A binder for the Dictyostelium large ribosomal subunit protein uL14m faces a site of mixed chemistry. The strands offer valines, an isoleucine and a tyrosine, while the neighbouring loops are rich in lysines. The problem is to cover the nonpolar surface without stripping water from nearby charged groups and leaving them unpaired.

The target sequence is: MIIKGSNFSVMDNSGARKVQCIQTLEGKKPTSLLRVGDKIVVVIKKMEKRKGGKYKLKVKKSDVCYAVIVKSKQPVRRKSGIIVNAGENGVILLTKTKEPIGTRLTGVVFKEVQRTGLLKNVSISKYII

The starting design, a helical minibinder of 63 residues, is: HRMERMIMLIKTLYEIAEHYEEKSEKEIDDHFDILAEANGMSFEVVKEMYEVLLRIYLEEKNQ

The two are predicted to dock like this:
Amino acid sequence: MIIKGSNFSVMDNSGARKVQCIQTLEGKKPTSLLRVGDKIVVVIKKMEKRKGGKYKLKVKKSDVCYAVIVKSKQPVRRKSGIIVNAGENGVILLTKTKEPIGTRLTGVVFKEVQRTGLLKNVSISKYII
Amino acid sequence: HRMERMIMLIKTLYEIAEHYEEKSEKEIDDHFDILAEANGMSFEVVKEMYEVLLRIYLEEKNQ
């Protein structure tokens, strides 16, 4: 189970590396019942390391934004009978209007997220499993 | 549950206050919109909570 206060790795190119879940969207689910595809509210805790200078980042440390859970350590049983889990919990970040902040995936994402429609405007990559 | 939600909100707003110089007013207001929606609160209440916390942060920083 994913719980409130859990840290997530960021699987997009928004510039964030680690975020922490601070609340569920709409307050309908306890944070202990969060699954892949759920939208949450996060705060950015760590940024990607930047070499040699400043570039324009889309997000900053301590920013509050929406996010969607795209992979989890919790095992997921698929219809095929295959059980899938990740070595870490992961999200992609969303704007205030709940659209992806990043333009491409940088890490592995569970295919169950595709049903949300959130990946339509994100560069399709080989990271979907 | 309501208590935990309020505690997390306060901690988050204080963290935003600690970094206020790094953010524009619009960026901070956008955070209030998100936090207000997530907690079922009005934008104005969240902003007022933030302003109190910012004042506290600034007083402690000047100690």
């Amino acid at each position: 189970m994913i719980i409130k206060g859990s840290n997530f790795s960021v699987m997009d190119n928004s510039g964030a590396r680690k975020v922490q879940c601070i609340q569920t969207l709409e307050g309908k689910k306890p944070t202990s019942l969060l699954r892949v595809g759920d939208k949450i509210v996060v705060v950015i805790k760590k940024m990607e390391k930047r070499k040699g200078g400043k570039y324009k980042l889309k997000v900053k440390k301590s920013d509050v934004c929406y996010a969607v859970i795209v992979k989890s350590k919790q095992p997921v049983r698929r219809k095929s009978g295959i059980i899938v889990n990740a070595g870490e919990n992961g999200v992609i970040l969303l704007t205030k209007t709940k659209e992806p902040i990043g333009t491409r995936l940088t890490g592995v994402v569970f295919k169950e997220v595709q049903r949300t429609g959130l990946l339509k405007n994100v560069s399709i990559s080989k990271y979907i499993i | 549950h309501r208590m935990e939600r309020m505690i997390m909100l306060i901690k988050t707003l204080y963290e935003i206050a600690e970094h206020y110089e790094e953010k524009s007013e619009k960026e901070i207001d956008d955070h209030f919109d998100i936090l207000a929606e997530a907690n079922g609160m009005s934008f104005e209440v969240v902003k007022e909570m933030y302003e109190v916390l910012l004042r506290i942060y600034l007083e402690e920083k000047n100690q």

The binder meets the site with its first two helices and the loop between them. Each step makes a pair of substitutions in the best design so far. All structures and effects on binding described here come from computation, not experiment.

Step 1 makes E15K and H31R. Binder E15, in helix 1, forms a salt bridge with target K45, while H31, in helix 2, hydrogen bonds to target D63 and the backbone of V64. The bottom line is far poorer predicted binding, and the pair is dropped. The variant has no reliable bound structure. A lysine facing target K45 would plausibly be repelled, although the long arginine may also be at fault.

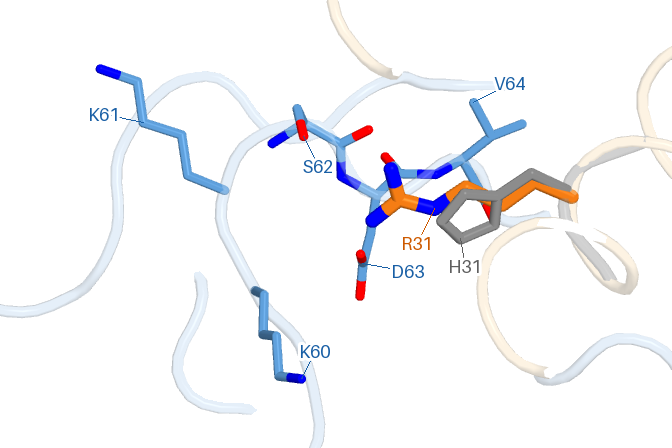
H31R, with the variant laid onto the earlier design's pose, showing the old side chain in gray, the new one in orange and target K60 through V64 in blue. In every panel, a dashed line is a polar contact in that particular model; the text goes by what most predictions agree on, which may be fewer bonds.

Step 2 combines E15Y, again replacing the partner of target K45, with I34L. Binder I34, in helix 2, nestles among target V41, V64, C65, Y66 and K96. Following these substitutions, the complex is predicted to be less stable. The tyrosine lies against target V43, K45, K61 and S62 and hydrogen bonds to the target backbone, while the leucine no longer reaches K96. Binder E37 also loses its salt bridge with target K98. The new packing seems not to repay the lost charge pairs.

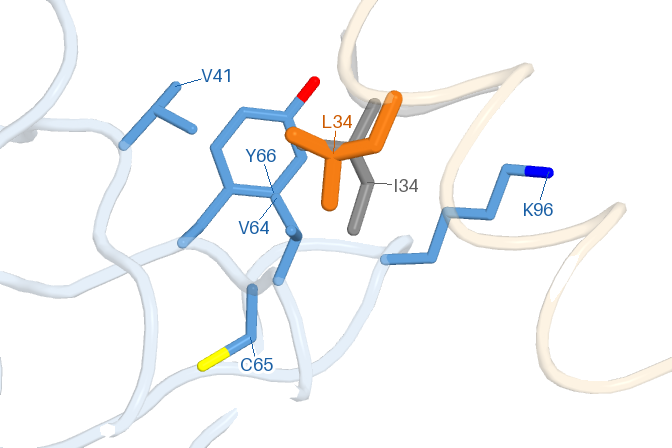
I34L beside target V41, V64, C65, Y66 and K96.

Step 3 makes R5A and E22D in helix 1, where R5 rests against target Q23 and E22 hydrogen bonds through its backbone to target K60. In this model, the binder appears about as good at binding as before, so the starting design stays. Alanine only grazes target K4 and Q23, and aspartate keeps the backbone bond, suggesting that neither original side chain contributes much.

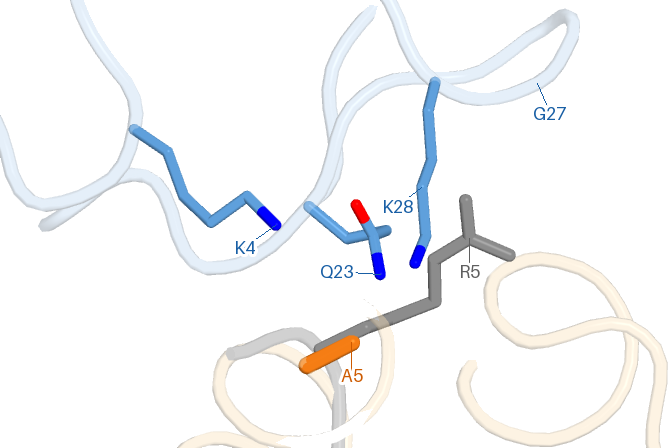
R5A near target K4, Q23, G27 and K28.

Step 4 pairs E15H with H31R, altering the salt bridge to target K45 and the hydrogen bonds to target D63 and V64. If we introduce both, we expect much looser binding. The variant cannot be placed with confidence. Histidine offers the target lysine no negative charge, but H31R, shared with step 1, is an equally plausible cause.

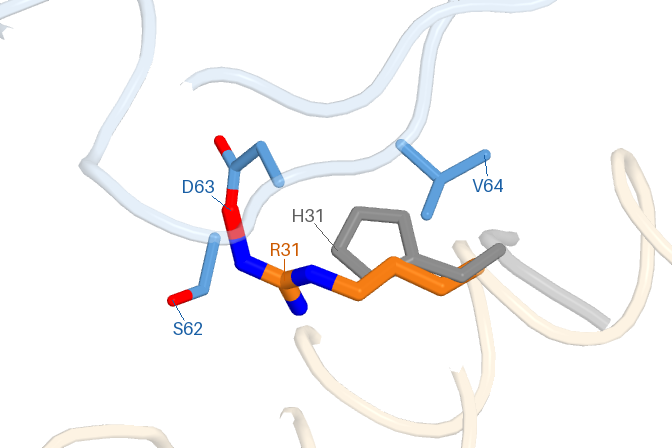
H31R beside target S62, D63 and V64.

Step 5 makes M8E and K23S. Binder M8, in helix 1, touches target K4 and I22. Binder K23, in the loop, pairs with target D63 and hydrogen bonds to S62 and the backbone of K61. For the modelled complex, this change reduces affinity, and the binding geometry becomes uncertain. Serine is probably too short to replace the lysine's network, and glutamate is a poor match for a nonpolar isoleucine.

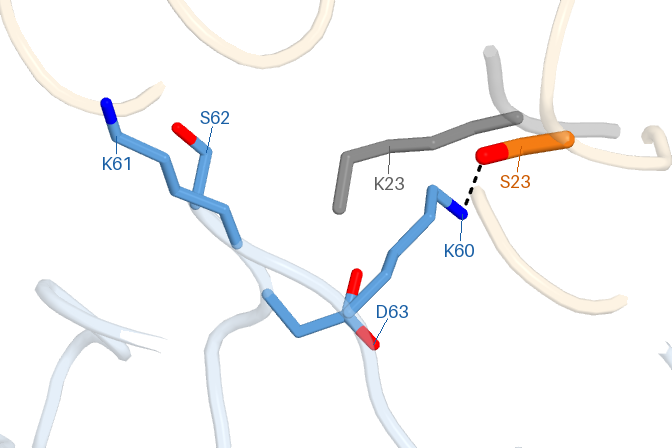
K23S beside target K60, K61, S62 and D63.

Step 6 places E15P and H19N in helix 1. Both original residues touch target S62, and E15 also pairs with target K45. Under these substitutions, predicted affinity moves downward. Proline scarcely reaches target S62, asparagine makes no lasting contact, and binder E27 loses its salt bridge with target K60. Because proline lacks a backbone amide hydrogen, it may distort the helix as well as remove a charge.

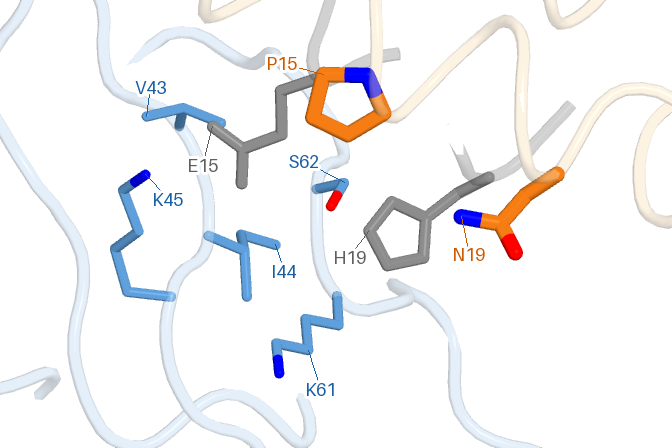
E15P and H19N near target V43, K45, K61 and S62.

Step 7 makes E27F and N39D in helix 2, where E27 pairs with target K60 and N39 hydrogen bonds to target Q23. The upshot is far poorer predicted binding, with no dependable structure to inspect. Phenylalanine cannot form a salt bridge and aspartate lacks asparagine's hydrogen bond donor, so either could be responsible.

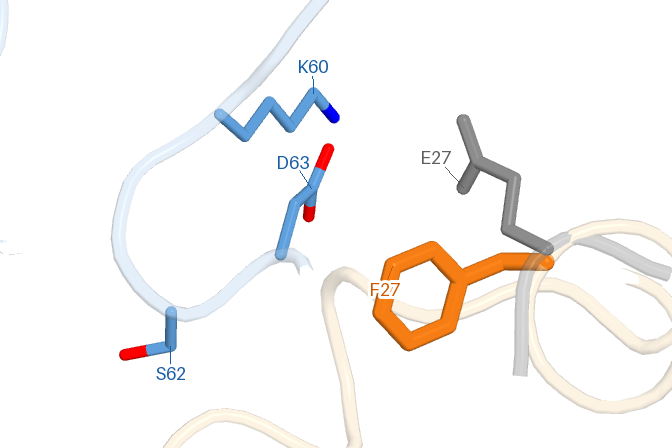
E27F near target K60, S62 and D63.

Step 8 makes E27Y and D33V, replacing the helix 2 acids that pair with target K60 and K96, respectively. Following this change, the modelled complex is much less stable, and its arrangement is unresolved. A likely reason is that both target lysines lose a countercharge.

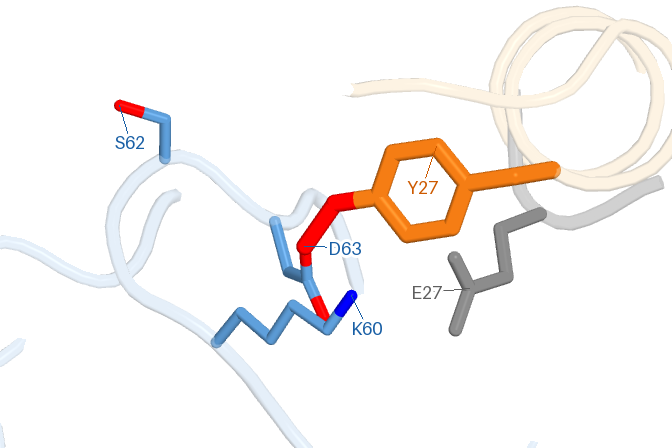
E27Y near target K60, S62 and D63.

Step 9 introduces M8Y, at the contact with target K4 and I22, and H31Y, at the contact with target D63 and V64. In this model, the pair appears to leave the binder far worse at binding. No trustworthy placement emerges, so crowding by one or both of the larger rings remains a conjecture.

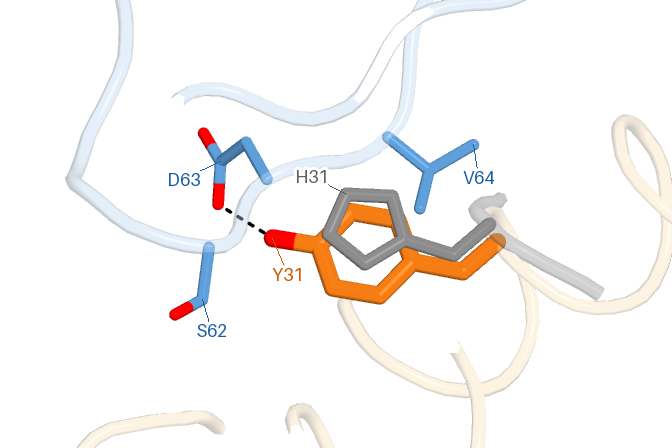
H31Y beside target S62, D63 and V64.

Step 10 makes I34F and E37M. Binder I34 occupies the patch around target V41 and V64, while E37, a helical turn away, hydrogen bonds to target Y66 and pairs with K98. With both introduced, the prediction is much looser binding, and the new contacts cannot be assigned. The ring may overfill the patch, and methionine cannot reproduce the carboxylate's polar bonds.

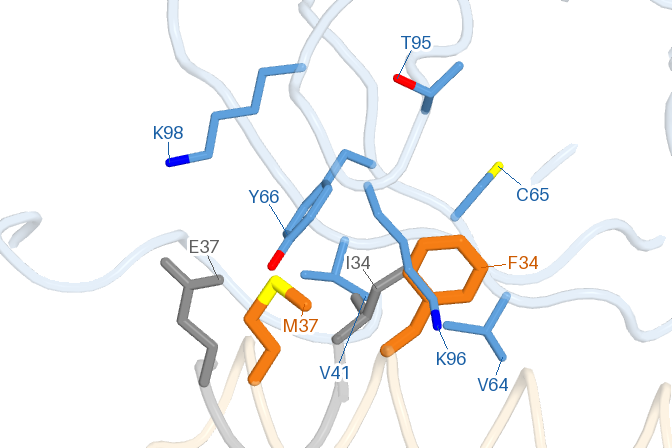
I34F and E37M among target V41, V64, Y66, K96 and K98.

Step 11 combines R2S, in a binder loop position with no lasting target contact, and H31N, replacing the histidine bonded to target D63 and V64. For the complex, this variant is predicted to enhance affinity, and both substitutions are carried forward. Asparagine gives up the bond to target D63 but keeps the packing and backbone hydrogen bond at V64. Binder K23 shifts its packing from target S62 to K60. A compact amide may fit this strand more comfortably, though R2S could also contribute.

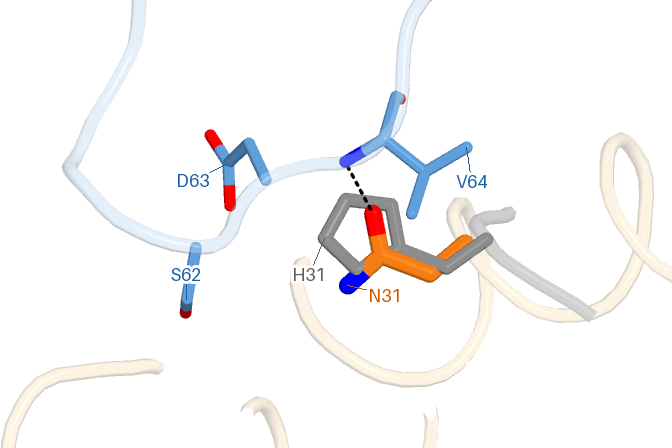
H31N beside target S62, D63 and V64.

Step 12 makes R5L, at the contact with target Q23, and N31W, at the hydrogen bond to the backbone of target V64. Under this pair, computed affinity falls sharply, and no convincing bound structure is found. As with arginine and tyrosine, a large side chain at binder position 31 may prevent a close approach to the strand.

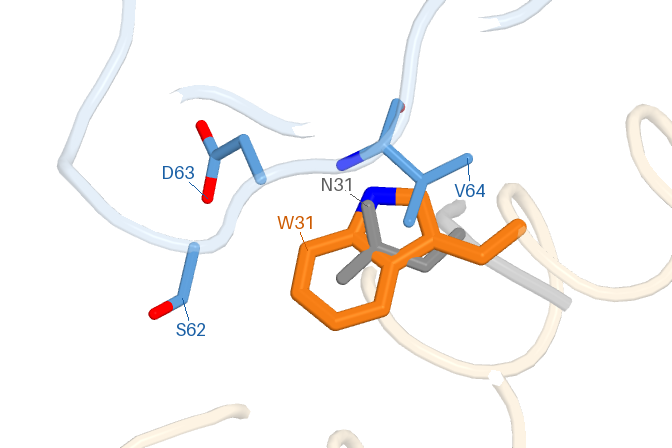
N31W beside target S62, D63 and V64.

Step 13 makes E22M and E27A. Both glutamates engage target K60, the first through its backbone and the second through a salt bridge. The net result is far poorer predicted binding. Methionine keeps the backbone bond, but alanine loses touch with the target, and binder K23 loses its contacts with target K60 and K61. The missing charge at position 27 is the likelier cause, consistent with steps 7 and 8.

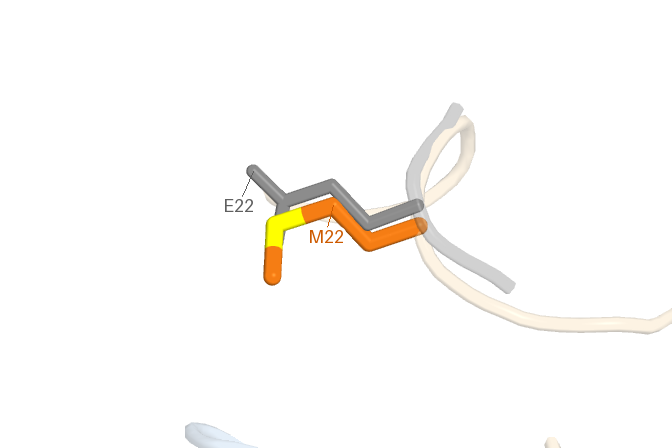
E22M, with no target residue close enough to be drawn.

Step 14 makes R5E and S24T. Binder R5 leans on target Q23, and S24, in the loop, has no consistent target contact. Following these substitutions, the complex is predicted to be more stable, and the variant becomes the best design so far. The glutamate forms a salt bridge with target K4, binder N31 now touches target D63, and threonine stays out of the interface. Turning a like charge into an opposite one probably helps, although the two substitutions are not tested separately.

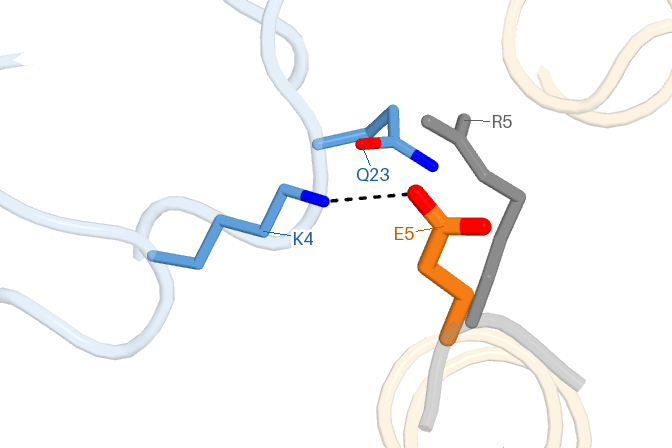
R5E near target K4 and Q23.

Step 15 makes D33Y and E37I. Binder D33 pairs with target K96, and E37 engages target Y66 and K98. In this model, the binder appears much worse at binding. Tyrosine lies against target K96 without a salt bridge, and isoleucine only brushes Y66. Packing alone seems unable to replace charge pairing with these lysines.

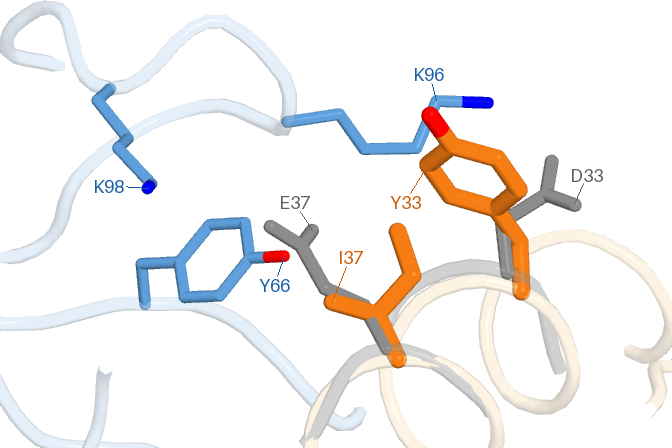
E37I and D33Y near target Y66, K96 and K98.

Step 16 makes N31T and E37H. Binder N31 touches target D63 and bonds to the backbone of V64, while E37 holds target Y66 and K98. If we introduce the pair, we expect far looser binding. Threonine still touches target V64 but loses the hydrogen bond, and histidine bonds to Y66 but forfeits the salt bridge. Either loss could matter, so small size alone may not suffice at position 31.

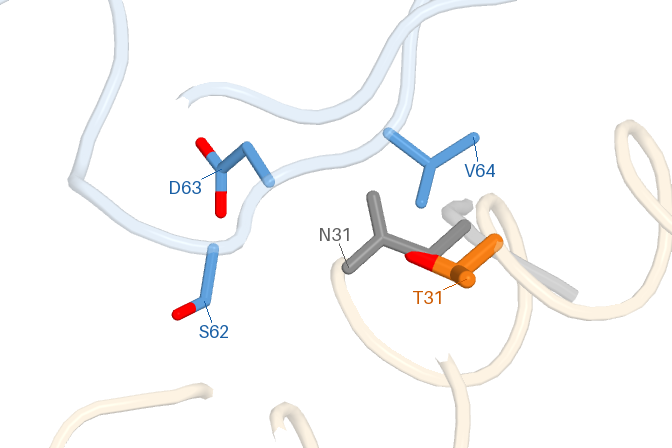
N31T beside target S62, D63 and V64.

Step 17 pairs L35E, at a helix 2 leucine resting on target V64, with E37M, at the partner of target Y66 and K98. For the modelled complex, this change greatly reduces affinity and leaves the binder's placement uncertain. The likely difficulty is that a charge appears beside a valine while another disappears from beside a lysine.

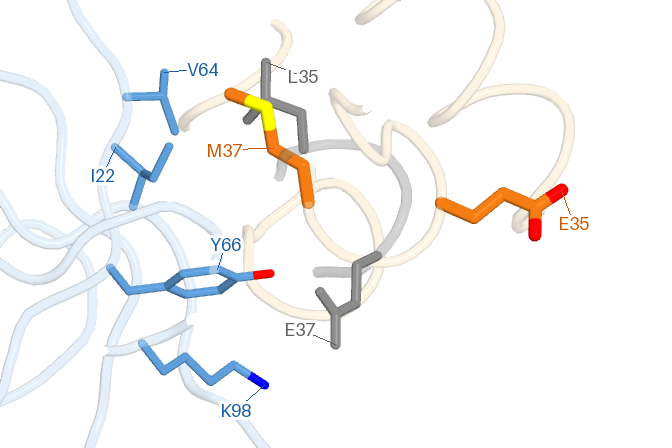
E37M and L35E, with the variant laid onto the earlier design's pose, near target I22, V64, Y66 and K98.

Step 18 makes E22D and E60R. Binder E22 bonds through its backbone to target K60, while binder E60, in helix 3, has no persistent target contact. Under these substitutions, predicted affinity moves upward, and both are kept. Aspartate retains the backbone bond and arginine gains no lasting contact, so the contacts do not explain the gain. Since E22D belongs to a neutral pair in step 3, it cannot simply be given the credit.

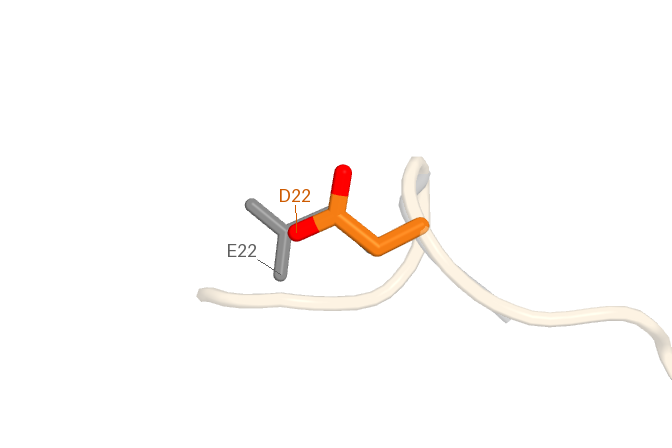
E22D, with no target residue near enough to be shown.

Step 19 makes M8N and E15Q. Binder M8 covers target I22, and E15 pairs with target K45 and touches S62. The bottom line is far poorer predicted binding. Asparagine loses contact with the target, glutamine offers K45 only a hydrogen bond, and binder T12 no longer packs against target V43. Helix 1 probably suffers from the loss of nonpolar cover, of charge, or of both.

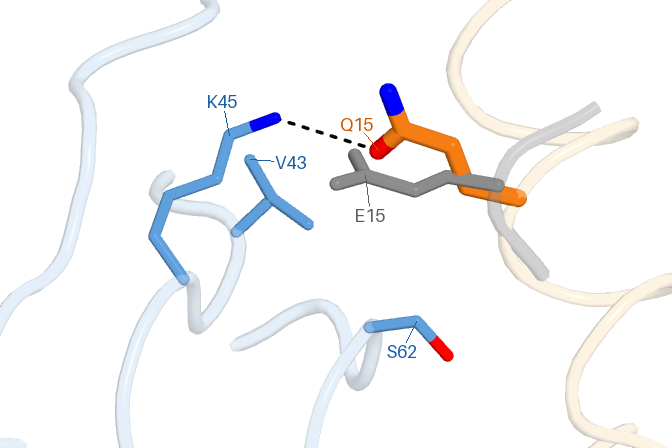
E15Q near target V43, K45 and S62.

The best design overall comes from step 18. It carries R2S, R5E, E22D, S24T, H31N and E60R, has a confidently modelled interface, and is predicted to bind far better than the starting design.

Its sequence is: HSMEEMIMLIKTLYEIAEHYEDKTEKEIDDNFDILAEANGMSFEVVKEMYEVLLRIYLERKNQ

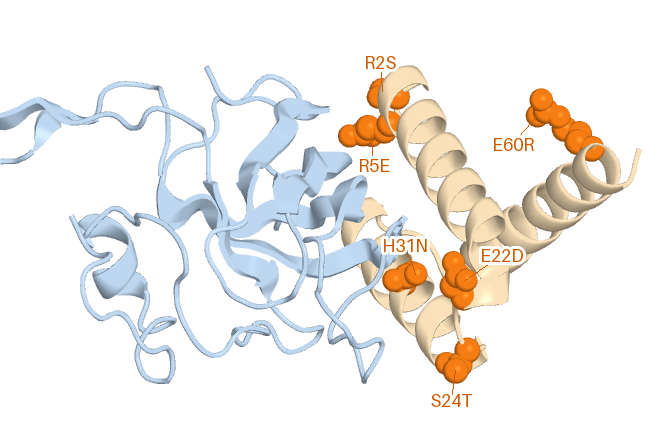
The whole final complex, with the target in pale blue, the binder in pale orange and the side chains that differ from the start as orange spheres.

The predictions favor a modest nonpolar centre surrounded by acids, although paired substitutions make each position's role an inference. At the centre, binder I34 fits the patch formed by target V41, V64, C65 and Y66. Binder L35, M8 and T12 cover target V64, I22 and V43, respectively. Around them, carboxylates meet the target's lysines: binder E5 pairs with K4, E15 with K45, E27 with K60, D30 and D33 with K96, and E37 with K98.

The target segment from K60 to V64 calls for well-placed polar groups. Here the predictions favor a lysine at binder position 23, which answers target D63, and a compact hydrogen bonding residue such as asparagine at position 31, which reaches the backbone of target V64. They disfavor bulky side chains at positions 31 and 34, proline within helix 1, and polar replacements for M8 or L35. Most consistently, they favor keeping the acids at binder positions 15, 27 and 37, since every variant that removes one is predicted to bind less well.